Side-chain changes in a nanobody modelled against Staphylococcus RecQ helicase

The starting design is a 113-residue nanobody that sits against a helical surface of its target, a segment of the ATP-dependent DNA helicase RecQ from Staphylococcus. All structures and binding effects described here come from computation, not from experiment. Numbering runs sequentially along each chain, without an antibody convention.

Target sequence: MILQLKKLLSNEVEVFTTPFKQKATEKVFINTVEGVDRVLFSQLVEVRKKLSDKLTIAPVSIFSDYTLEEFAKRKPASKQDMINIDGVGSYKLKHYCPAFLETIQNYKAKV

Starting nanobody: QVQLQESGGGLVQPGGSLRLSCAASGTVSSFISAGWYRQAPGKERELVASISFLGNPKYAESVEGRFTISRDNVKNTLYLQMNSLKPEDTAMYYCRDDFTESWGQGTQVTVSS

Here is the predicted structure of the unmutated complex.
Amino acid sequence: MILQLKKLLSNEVEVFTTPFKQKATEKVFINTVEGVDRVLFSQLVEVRKKLSDKLTIAPVSIFSDYTLEEFAKRKPASKQDMINIDGVGSYKLKHYCPAFLETIQNYKAKV
Amino acid sequence: QVQLQESGGGLVQPGGSLRLSCAASGTVSSFISAGWYRQAPGKERELVASISFLGNPKYAESVEGRFTISRDNVKNTLYLQMNSLKPEDTAMYYCRDDFTESWGQGTQVTVSS
Repeated sequence: MILQLKKLLSNEVEVFTTPFKQKATEKVFINTVEGVDRVLFSQLVEVRKKLSDKLTIAPVSIFSDYTLEEFAKRKPASKQDMINIDGVGSYKLKHYCPAFLETIQNYKAKV
Repeated sequence: QVQLQESGGGLVQPGGSLRLSCAASGTVSSFISAGWYRQAPGKERELVASISFLGNPKYAESVEGRFTISRDNVKNTLYLQMNSLKPEDTAMYYCRDDFTESWGQGTQVTVSS
């Protein structure tokens, strides 16, 4: 849709379209529609490995790859957001999620 | 279940330094996430410094720049280096292991001339 607005505008369709604030919506919608942030996913995999090594348990016992992909896609900002993601129960929310939440927050802050 | 034992407290003059240690023992590896708290007479217990699993420290404003939290994962020991101590730092200091939710018994720090 946004990609086609440039053709439509050059066609000078006389302002019947109120294109979405053609710039404002691209950033958020496009990212969420296009799926998993693979850079963040890679960082979450490293956190899982460090935590599983420390606890001497299998990495999948922390979180599955599916759950980490959901973290990288949805980028939850709080424990409240995380509990709504498949694979996150109360035990994992309390004991494992803090490390992953911090990683996501640092990633989003870009500092 | 983990048992925490603080040490390193004592009496020191203003401007002095102390290093607190918190040794963890028990069946589970400790200090995945941990912190130091203090409680002065007549006050509520407050967070002084914490260290996250990723190794990121946080400090109370009143101690930032003077105190340094660290941990040694091999020795299962949490440290608090306290420099430039002030009388207002006088308190009982407690370590906490956030993962196990365990507290130590505390070590007294007194800063007095």

The nanobody's Ile32 (CDR1), Phe53 (CDR2) and Phe99 (CDR3) cover a largely nonpolar patch around the target's Leu51 and Leu55. Polar contacts flank it: the nanobody's Ser52 and Asn56 hydrogen-bond to target Glu102, its framework residue Asn73 hydrogen-bonds to target Lys54, and its Glu101 pairs with target Lys94. Each round alters the working design, the best so far, and is compared with it. Changed residues always belong to the nanobody.

The first round makes Ile32Leu and Leu54Tyr. Ile32 rests on target Leu51, Lys54 and Leu55, and Leu54, in CDR2, lies against target Glu102. The variant is predicted to bind far worse. It cannot be placed reliably on the target, so its contacts are unknown; altered branching at 32 or a bulky ring at 54 could spoil the fit.

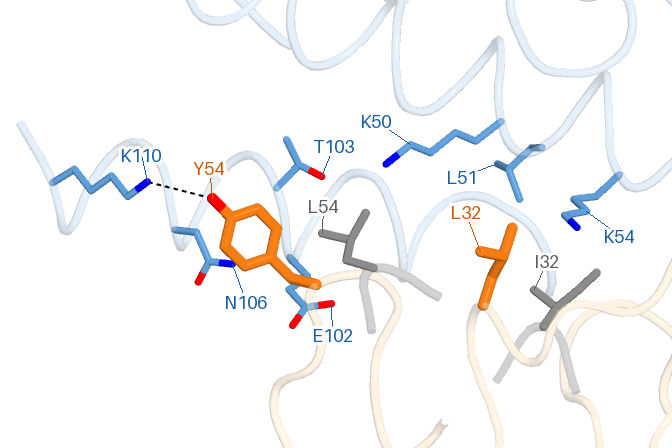
Leu54Tyr and Ile32Leu near target Leu51, Lys54 and Glu102, with old side chains in gray, new ones in orange and target residues in blue. Throughout, dashed lines are the polar contacts of just the one model drawn; the discussion ignores those that don't recur across predictions.

Round two combines Ser52Pro with Phe53Trp. The serine hydrogen-bonds to target Glu102, while the phenylalanine contacts target Lys50, Leu51 and Ala99. Predicted affinity falls steeply, and no dependable binding geometry emerges. Proline lacks the serine hydroxyl and constrains the backbone, and tryptophan may be too large for the space.

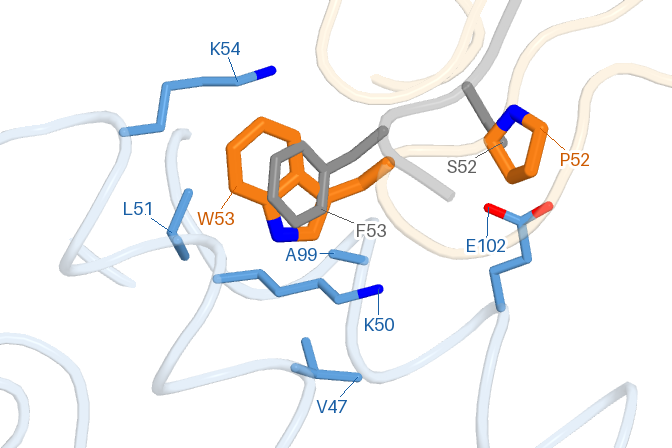
Phe53Trp and Ser52Pro beside target Lys50, Leu51, Ala99 and Glu102.

Leu54Phe and Asn56Tyr, in round three, replace two residues that meet target Glu102, one by packing and one by a hydrogen bond. This design scores far below the working design. Its placement is uncertain, but two added rings may crowd the glutamate.

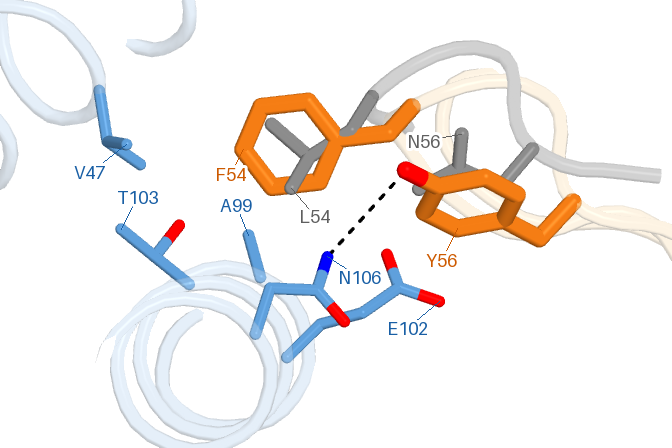
Leu54Phe and Asn56Tyr with target Glu102, Thr103 and Asn106.

Round four brings together Ile32Leu, Ser52Thr and Leu54Phe. Ile32 covers the target's leucine pair, and the other two flank target Glu102. The modelled interface deteriorates sharply, leaving no trustworthy pose. All three changes preserve general chemical character, which suggests that shape matters at one or more of these sites.

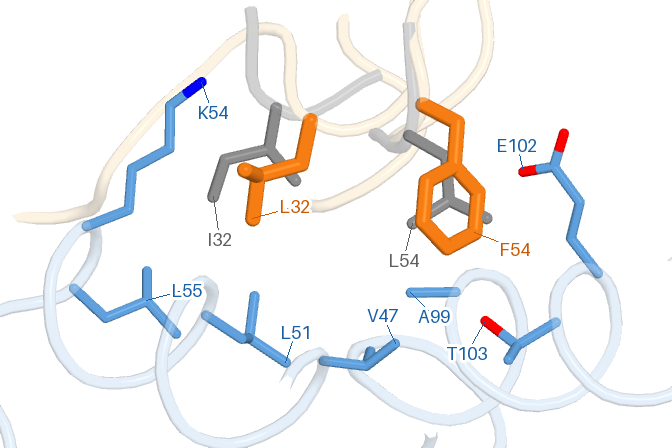
Leu54Phe and Ile32Leu near target Leu51, Leu55 and Glu102.

In round five, Ser30Arg alters a CDR1 residue that grazes target Lys54, and Glu101Tyr replaces the salt-bridge partner of target Lys94. The variant is inferior by the score. Its contacts are unresolved, though removing an acid and adding a base plausibly suits these lysines poorly.

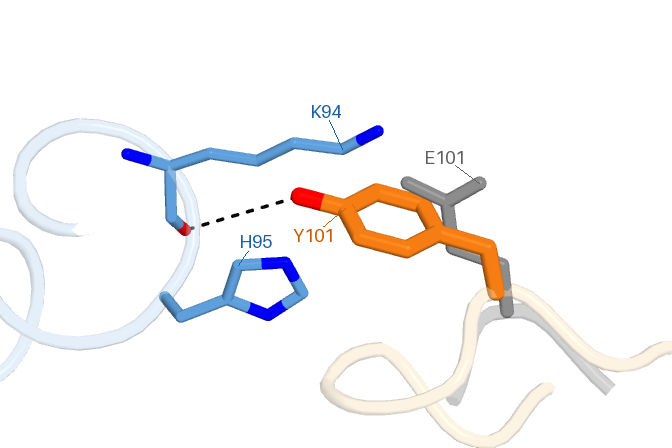
Glu101Tyr beside target Lys94 and His95.

Round six tests Phe53Ile and Phe99Asn. The first ring lies on target Lys50, Leu51 and Ala99, the second on target Leu55 and His95. Predicted affinity falls a long way. The model finds no convincing arrangement, perhaps because the smaller replacements leave much of the nonpolar patch uncovered.

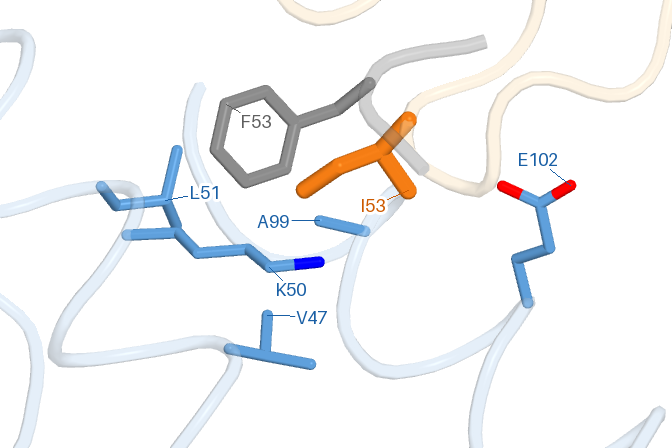
Phe53Ile among target Val47, Lys50, Leu51 and Ala99.

The seventh round makes Ser29Tyr, Phe53Leu and Glu101Asp. Ser29, in CDR1, only brushes target Lys54; Phe53 sits over target Leu51, and Glu101 pairs with target Lys94. The design is predicted to bind much worse and has no reliable pose. The acid keeps its charge, so added bulk at 29 or the missing ring at 53 seems the likelier cause.

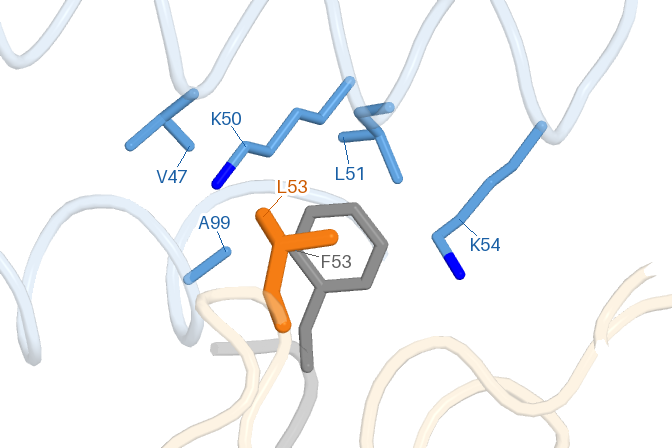
Phe53Leu facing target Lys50, Leu51 and Ala99.

Round eight joins Ser29Tyr to Ser52Asn and Phe53Gly, at residues that touch target Lys54, Glu102 and the surface around Leu51, respectively. The result scores well below the working design, with its position again unsettled. Glycine removes the packing side chain entirely, a plausible cost, although the other changes may contribute.

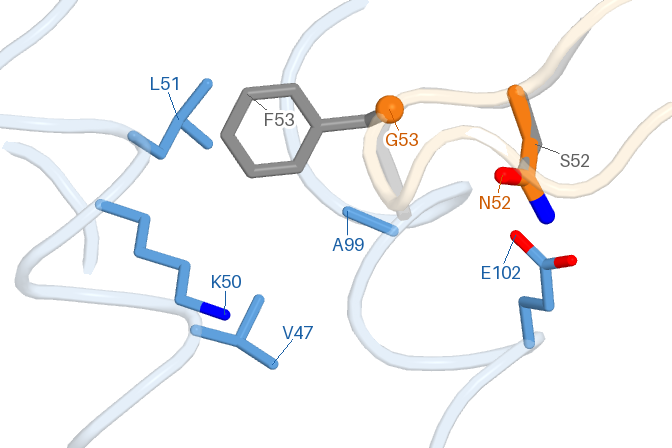
Phe53Gly and Ser52Asn laid onto the working design's pose, near target Lys50, Leu51 and Glu102.

Ser29Ala and Asn56Leu make up round nine. The serine has only a glancing contact with target Lys54, whereas the asparagine hydrogen-bonds to target Glu102. Predicted affinity falls. The new contacts cannot be read with confidence, but leucine has no side-chain donor to offer the carboxylate.

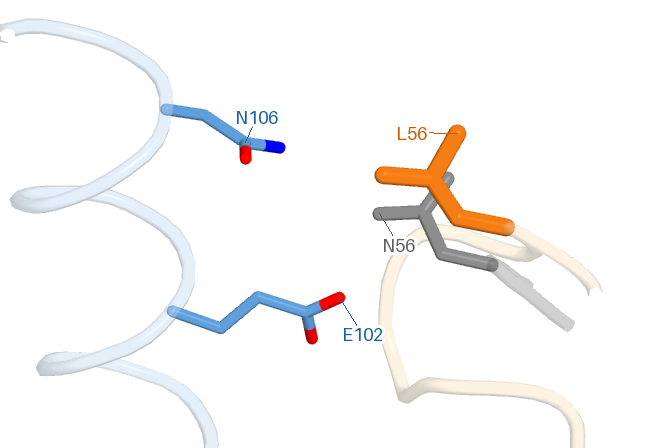
Asn56Leu next to target Glu102 and Asn106.

Round ten pairs Val28Pro, at a CDR1 position with no consistent target contact, with Asn56Thr, at a hydrogen-bond partner of target Glu102. The variant is predicted to bind better and becomes the working design. Thr56 keeps the hydrogen bond, and Pro28 likewise makes no lasting contact. The contacts do not explain the gain, though proline may stiffen CDR1 and threonine offers a less flexible donor.

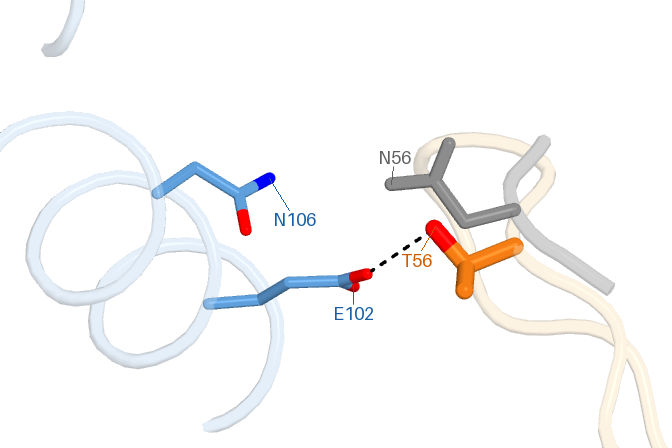
Asn56Thr with target Glu102 and Asn106.

Round eleven introduces Phe53Trp and Leu54His. Phe53 contacts target Lys50, Leu51 and Ala99, and Leu54 now lies against both Glu102 and Thr103 of the target. This variant is far inferior by the score and cannot be positioned with confidence. Every design with tryptophan at 53 or a ring at 54 has fared badly, hinting at limited room, although none of those changes comes alone.

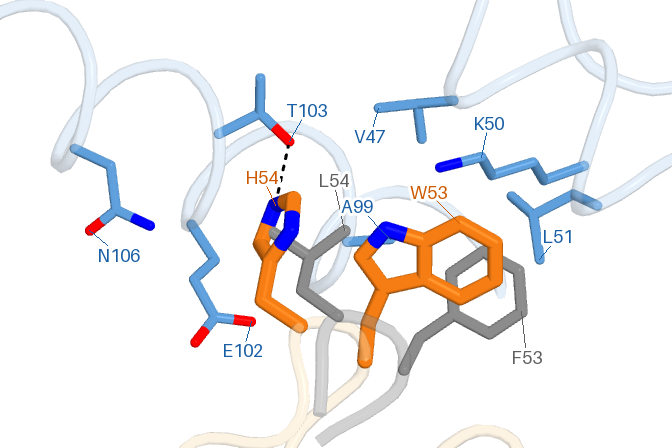
Phe53Trp and Leu54His near target Leu51, Ala99, Glu102 and Thr103.

In round twelve the changes are Ser30Ala and Glu101Asp. Ser30 at this stage hydrogen-bonds through its backbone to target Lys54, and Glu101 forms the salt bridge to target Lys94. The modelled interface improves, and both changes are carried forward. Both contacts persist, since a backbone bond needs no hydroxyl and aspartate retains the charge. The shorter acid may hold the lysine with less loss of flexibility, but the gain cannot be assigned to either change.

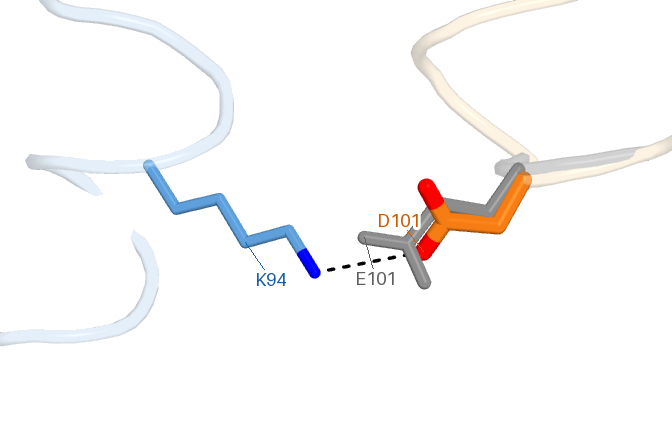
Glu101Asp opposite target Lys94.

Round thirteen makes Leu54Ile, Pro57Lys and Thr100Phe. Leu54 touches target Glu102 and Thr103, while Pro57 in CDR2 and Thr100 in CDR3 have no persistent contact with the target. Predicted affinity rises, and this becomes the working design. Ile54 rests on Glu102 alone, and Lys57 and Phe100 remain without steady partners. Elsewhere, the nanobody's Phe53 gains packing against target Lys54, and its Asn73 recovers the starting hydrogen bond to that lysine. The benefit may therefore be indirect, through a small shift in how the loops sit.

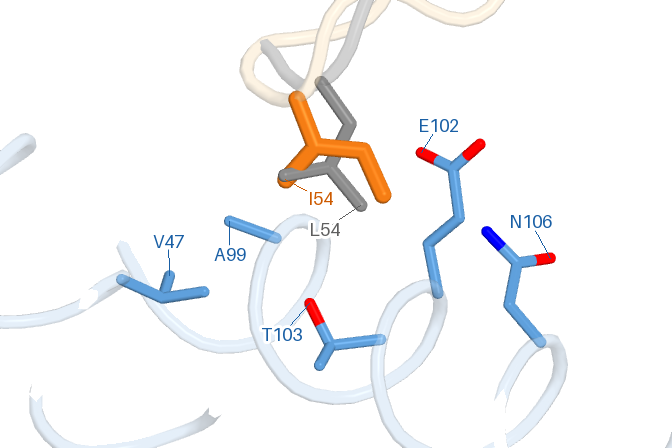
Leu54Ile beside target Ala99, Glu102 and Thr103.

Ser29Ala, Phe99Tyr and Asp101Trp follow in round fourteen. Ser29 now hydrogen-bonds to the backbone of target Lys54, and Asp101 pairs with target Lys94. Phe99 lies against target Leu55, His95 and Tyr96, and its backbone hydrogen-bonds to His95. The variant scores far below the working design. Ala29 and Trp101 merely rest against their lysines, and Tyr99 keeps Leu55 and His95 but loses Tyr96 and the backbone bond. Nonpolar contact apparently does not compensate for the lost polar interactions.

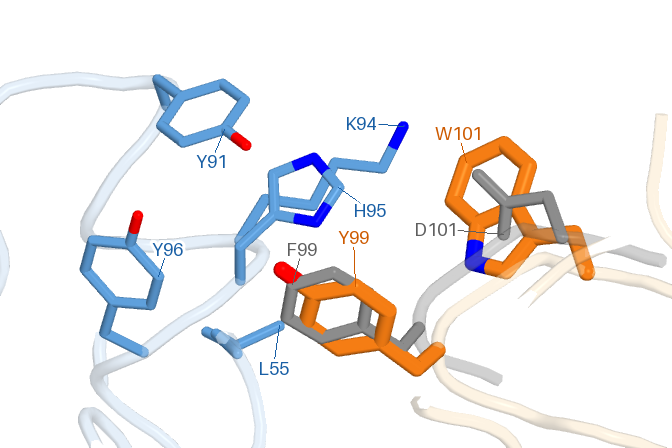
Phe99Tyr and Asp101Trp near target Leu55, Lys94, His95 and Tyr96.

Round fifteen restores two starting residues with Ala30Ser and Thr56Asn. Ala30 bonds through its backbone to target Lys54, and Thr56 hydrogen-bonds to target Glu102. The design is predicted to bind worse. Yet both bonds survive, Asn56 also packs against Glu102, and the backbone of nanobody Pro28 gains a hydrogen bond to target Lys54. The contacts do not account for the decline, but it supports keeping Ala30 and Thr56 as a pair.

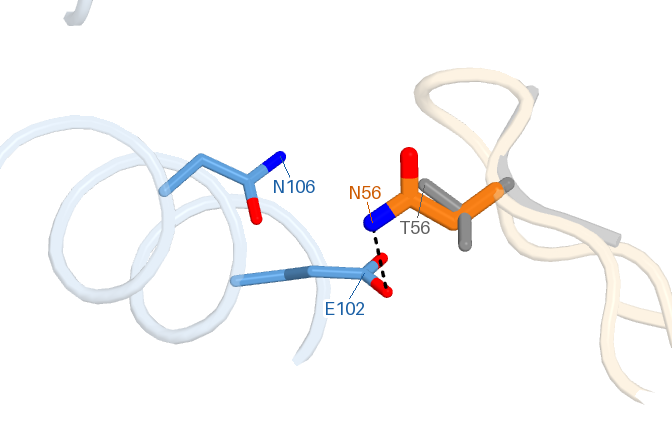
Thr56Asn alongside target Glu102 and Asn106.

Round sixteen changes CDR3 with Phe99Thr and Asp101Asn. The ring covers target Leu55, His95 and Tyr96, and the acid engages target Lys94. The modelled interface deteriorates greatly. Thr99 only skims His95, and Asn101 has no stable partner. Asparagine is close to aspartate in size, so the vanished contact points to a need for charge, while threonine is probably too small to replace the ring.

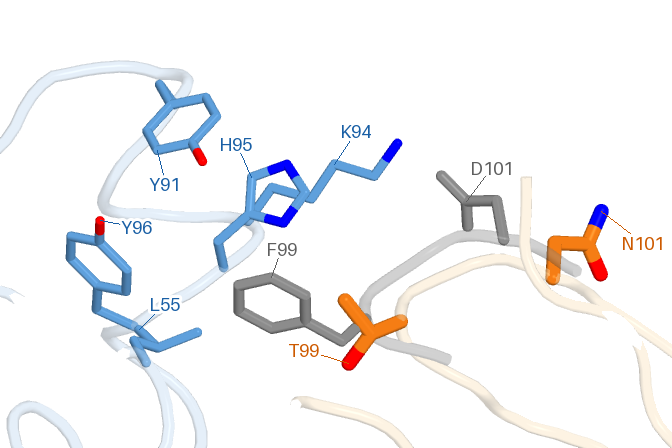
Phe99Thr and Asp101Asn with target Leu55, Lys94, His95 and Tyr96.

For round seventeen the changes are Pro28Asp, Ser29Phe and Asp101Lys. Pro28 lightly touches target Lys54, Ser29 bonds to that residue's backbone, and Asp101 pairs with target Lys94. Predicted affinity falls heavily, and the model settles on no reliable complex. Lys101 would be expected to repel Lys94, and phenylalanine cannot supply the hydroxyl of Ser29.

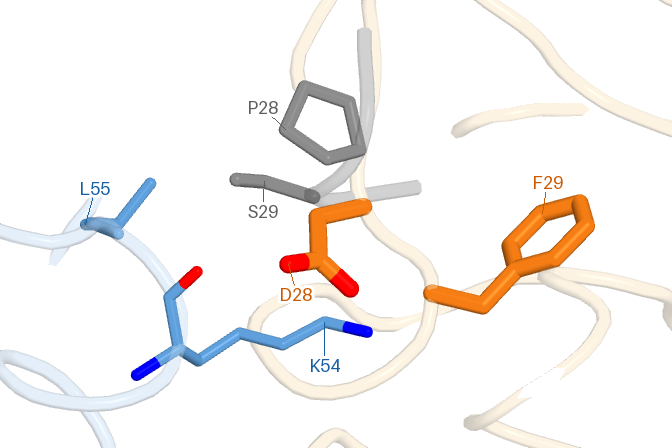
Ser29Phe and Pro28Asp laid onto the working design's pose, beside target Lys54 and Leu55.

Round eighteen makes Pro28Arg, Ser52Glu and Phe99Pro. The proline grazes target Lys54, the serine hydrogen-bonds to target Glu102, and the phenylalanine meets target Leu55, His95 and Tyr96. The variant is much inferior by the score, with no credible pose. Like charges would face each other at Lys54 and Glu102, and proline at 99 removes both the aromatic ring and the backbone NH; any of these could be responsible.

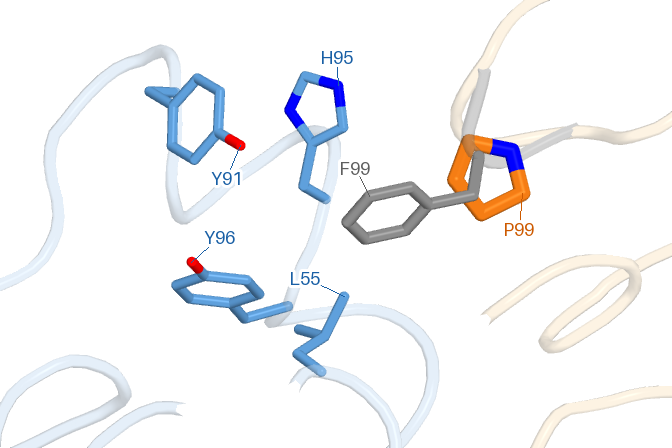
Phe99Pro laid onto the working design's pose, near target Leu55, His95 and Tyr96.

The best design overall is that of round thirteen, which carries Val28Pro, Ser30Ala, Leu54Ile, Asn56Thr, Pro57Lys, Thr100Phe and Glu101Asp. It is predicted to bind far better than the starting design, and its interface is modelled with confidence.

Final nanobody: QVQLQESGGGLVQPGGSLRLSCAASGTPSAFISAGWYRQAPGKERELVASISFIGTKKYAESVEGRFTISRDNVKNTLYLQMNSLKPEDTAMYYCRDDFFDSWGQGTQVTVSS

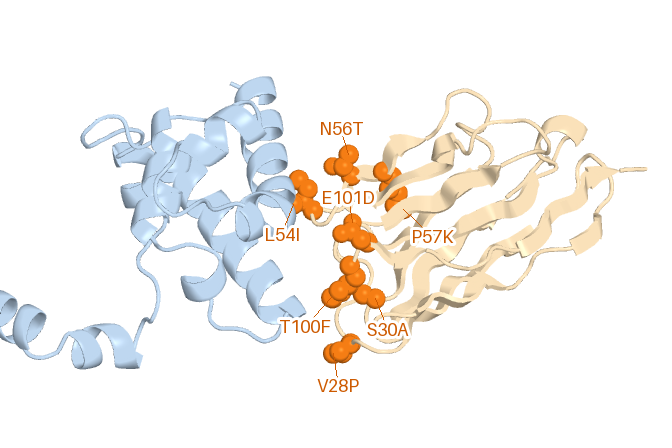
The final complex, with the target in pale blue, the nanobody in pale orange and side chains that differ from the start as orange spheres.

Against this target, the predictions favor a nonpolar core with compact polar groups around it. The nanobody's Ile32, Phe53 and Phe99 carry that core, covering target Leu51 and Leu55 along with Lys50, Lys54, Ala99, His95 and Tyr96. Target Glu102 is best met by small hydroxyl donors, Ser52 and Thr56, with aliphatic Ile54 alongside. Target Lys94 calls for an acid at 101, aspartate in the best design. Target Lys54 takes hydrogen bonds from Ser29, the backbone of Ala30 and framework Asn73. Pro28, Lys57 and Phe100 accompany predicted gains but have no clear role of their own.

The predictions disfavor replacing either core phenylalanine, placing rings at nanobody positions 29, 54 or 56, giving up the hydroxyl at 52 or the donor at 56, and neutralizing or reversing the charge at 101. Because every round combines changes, these preferences are inferred from patterns across variants and are not established for any single residue.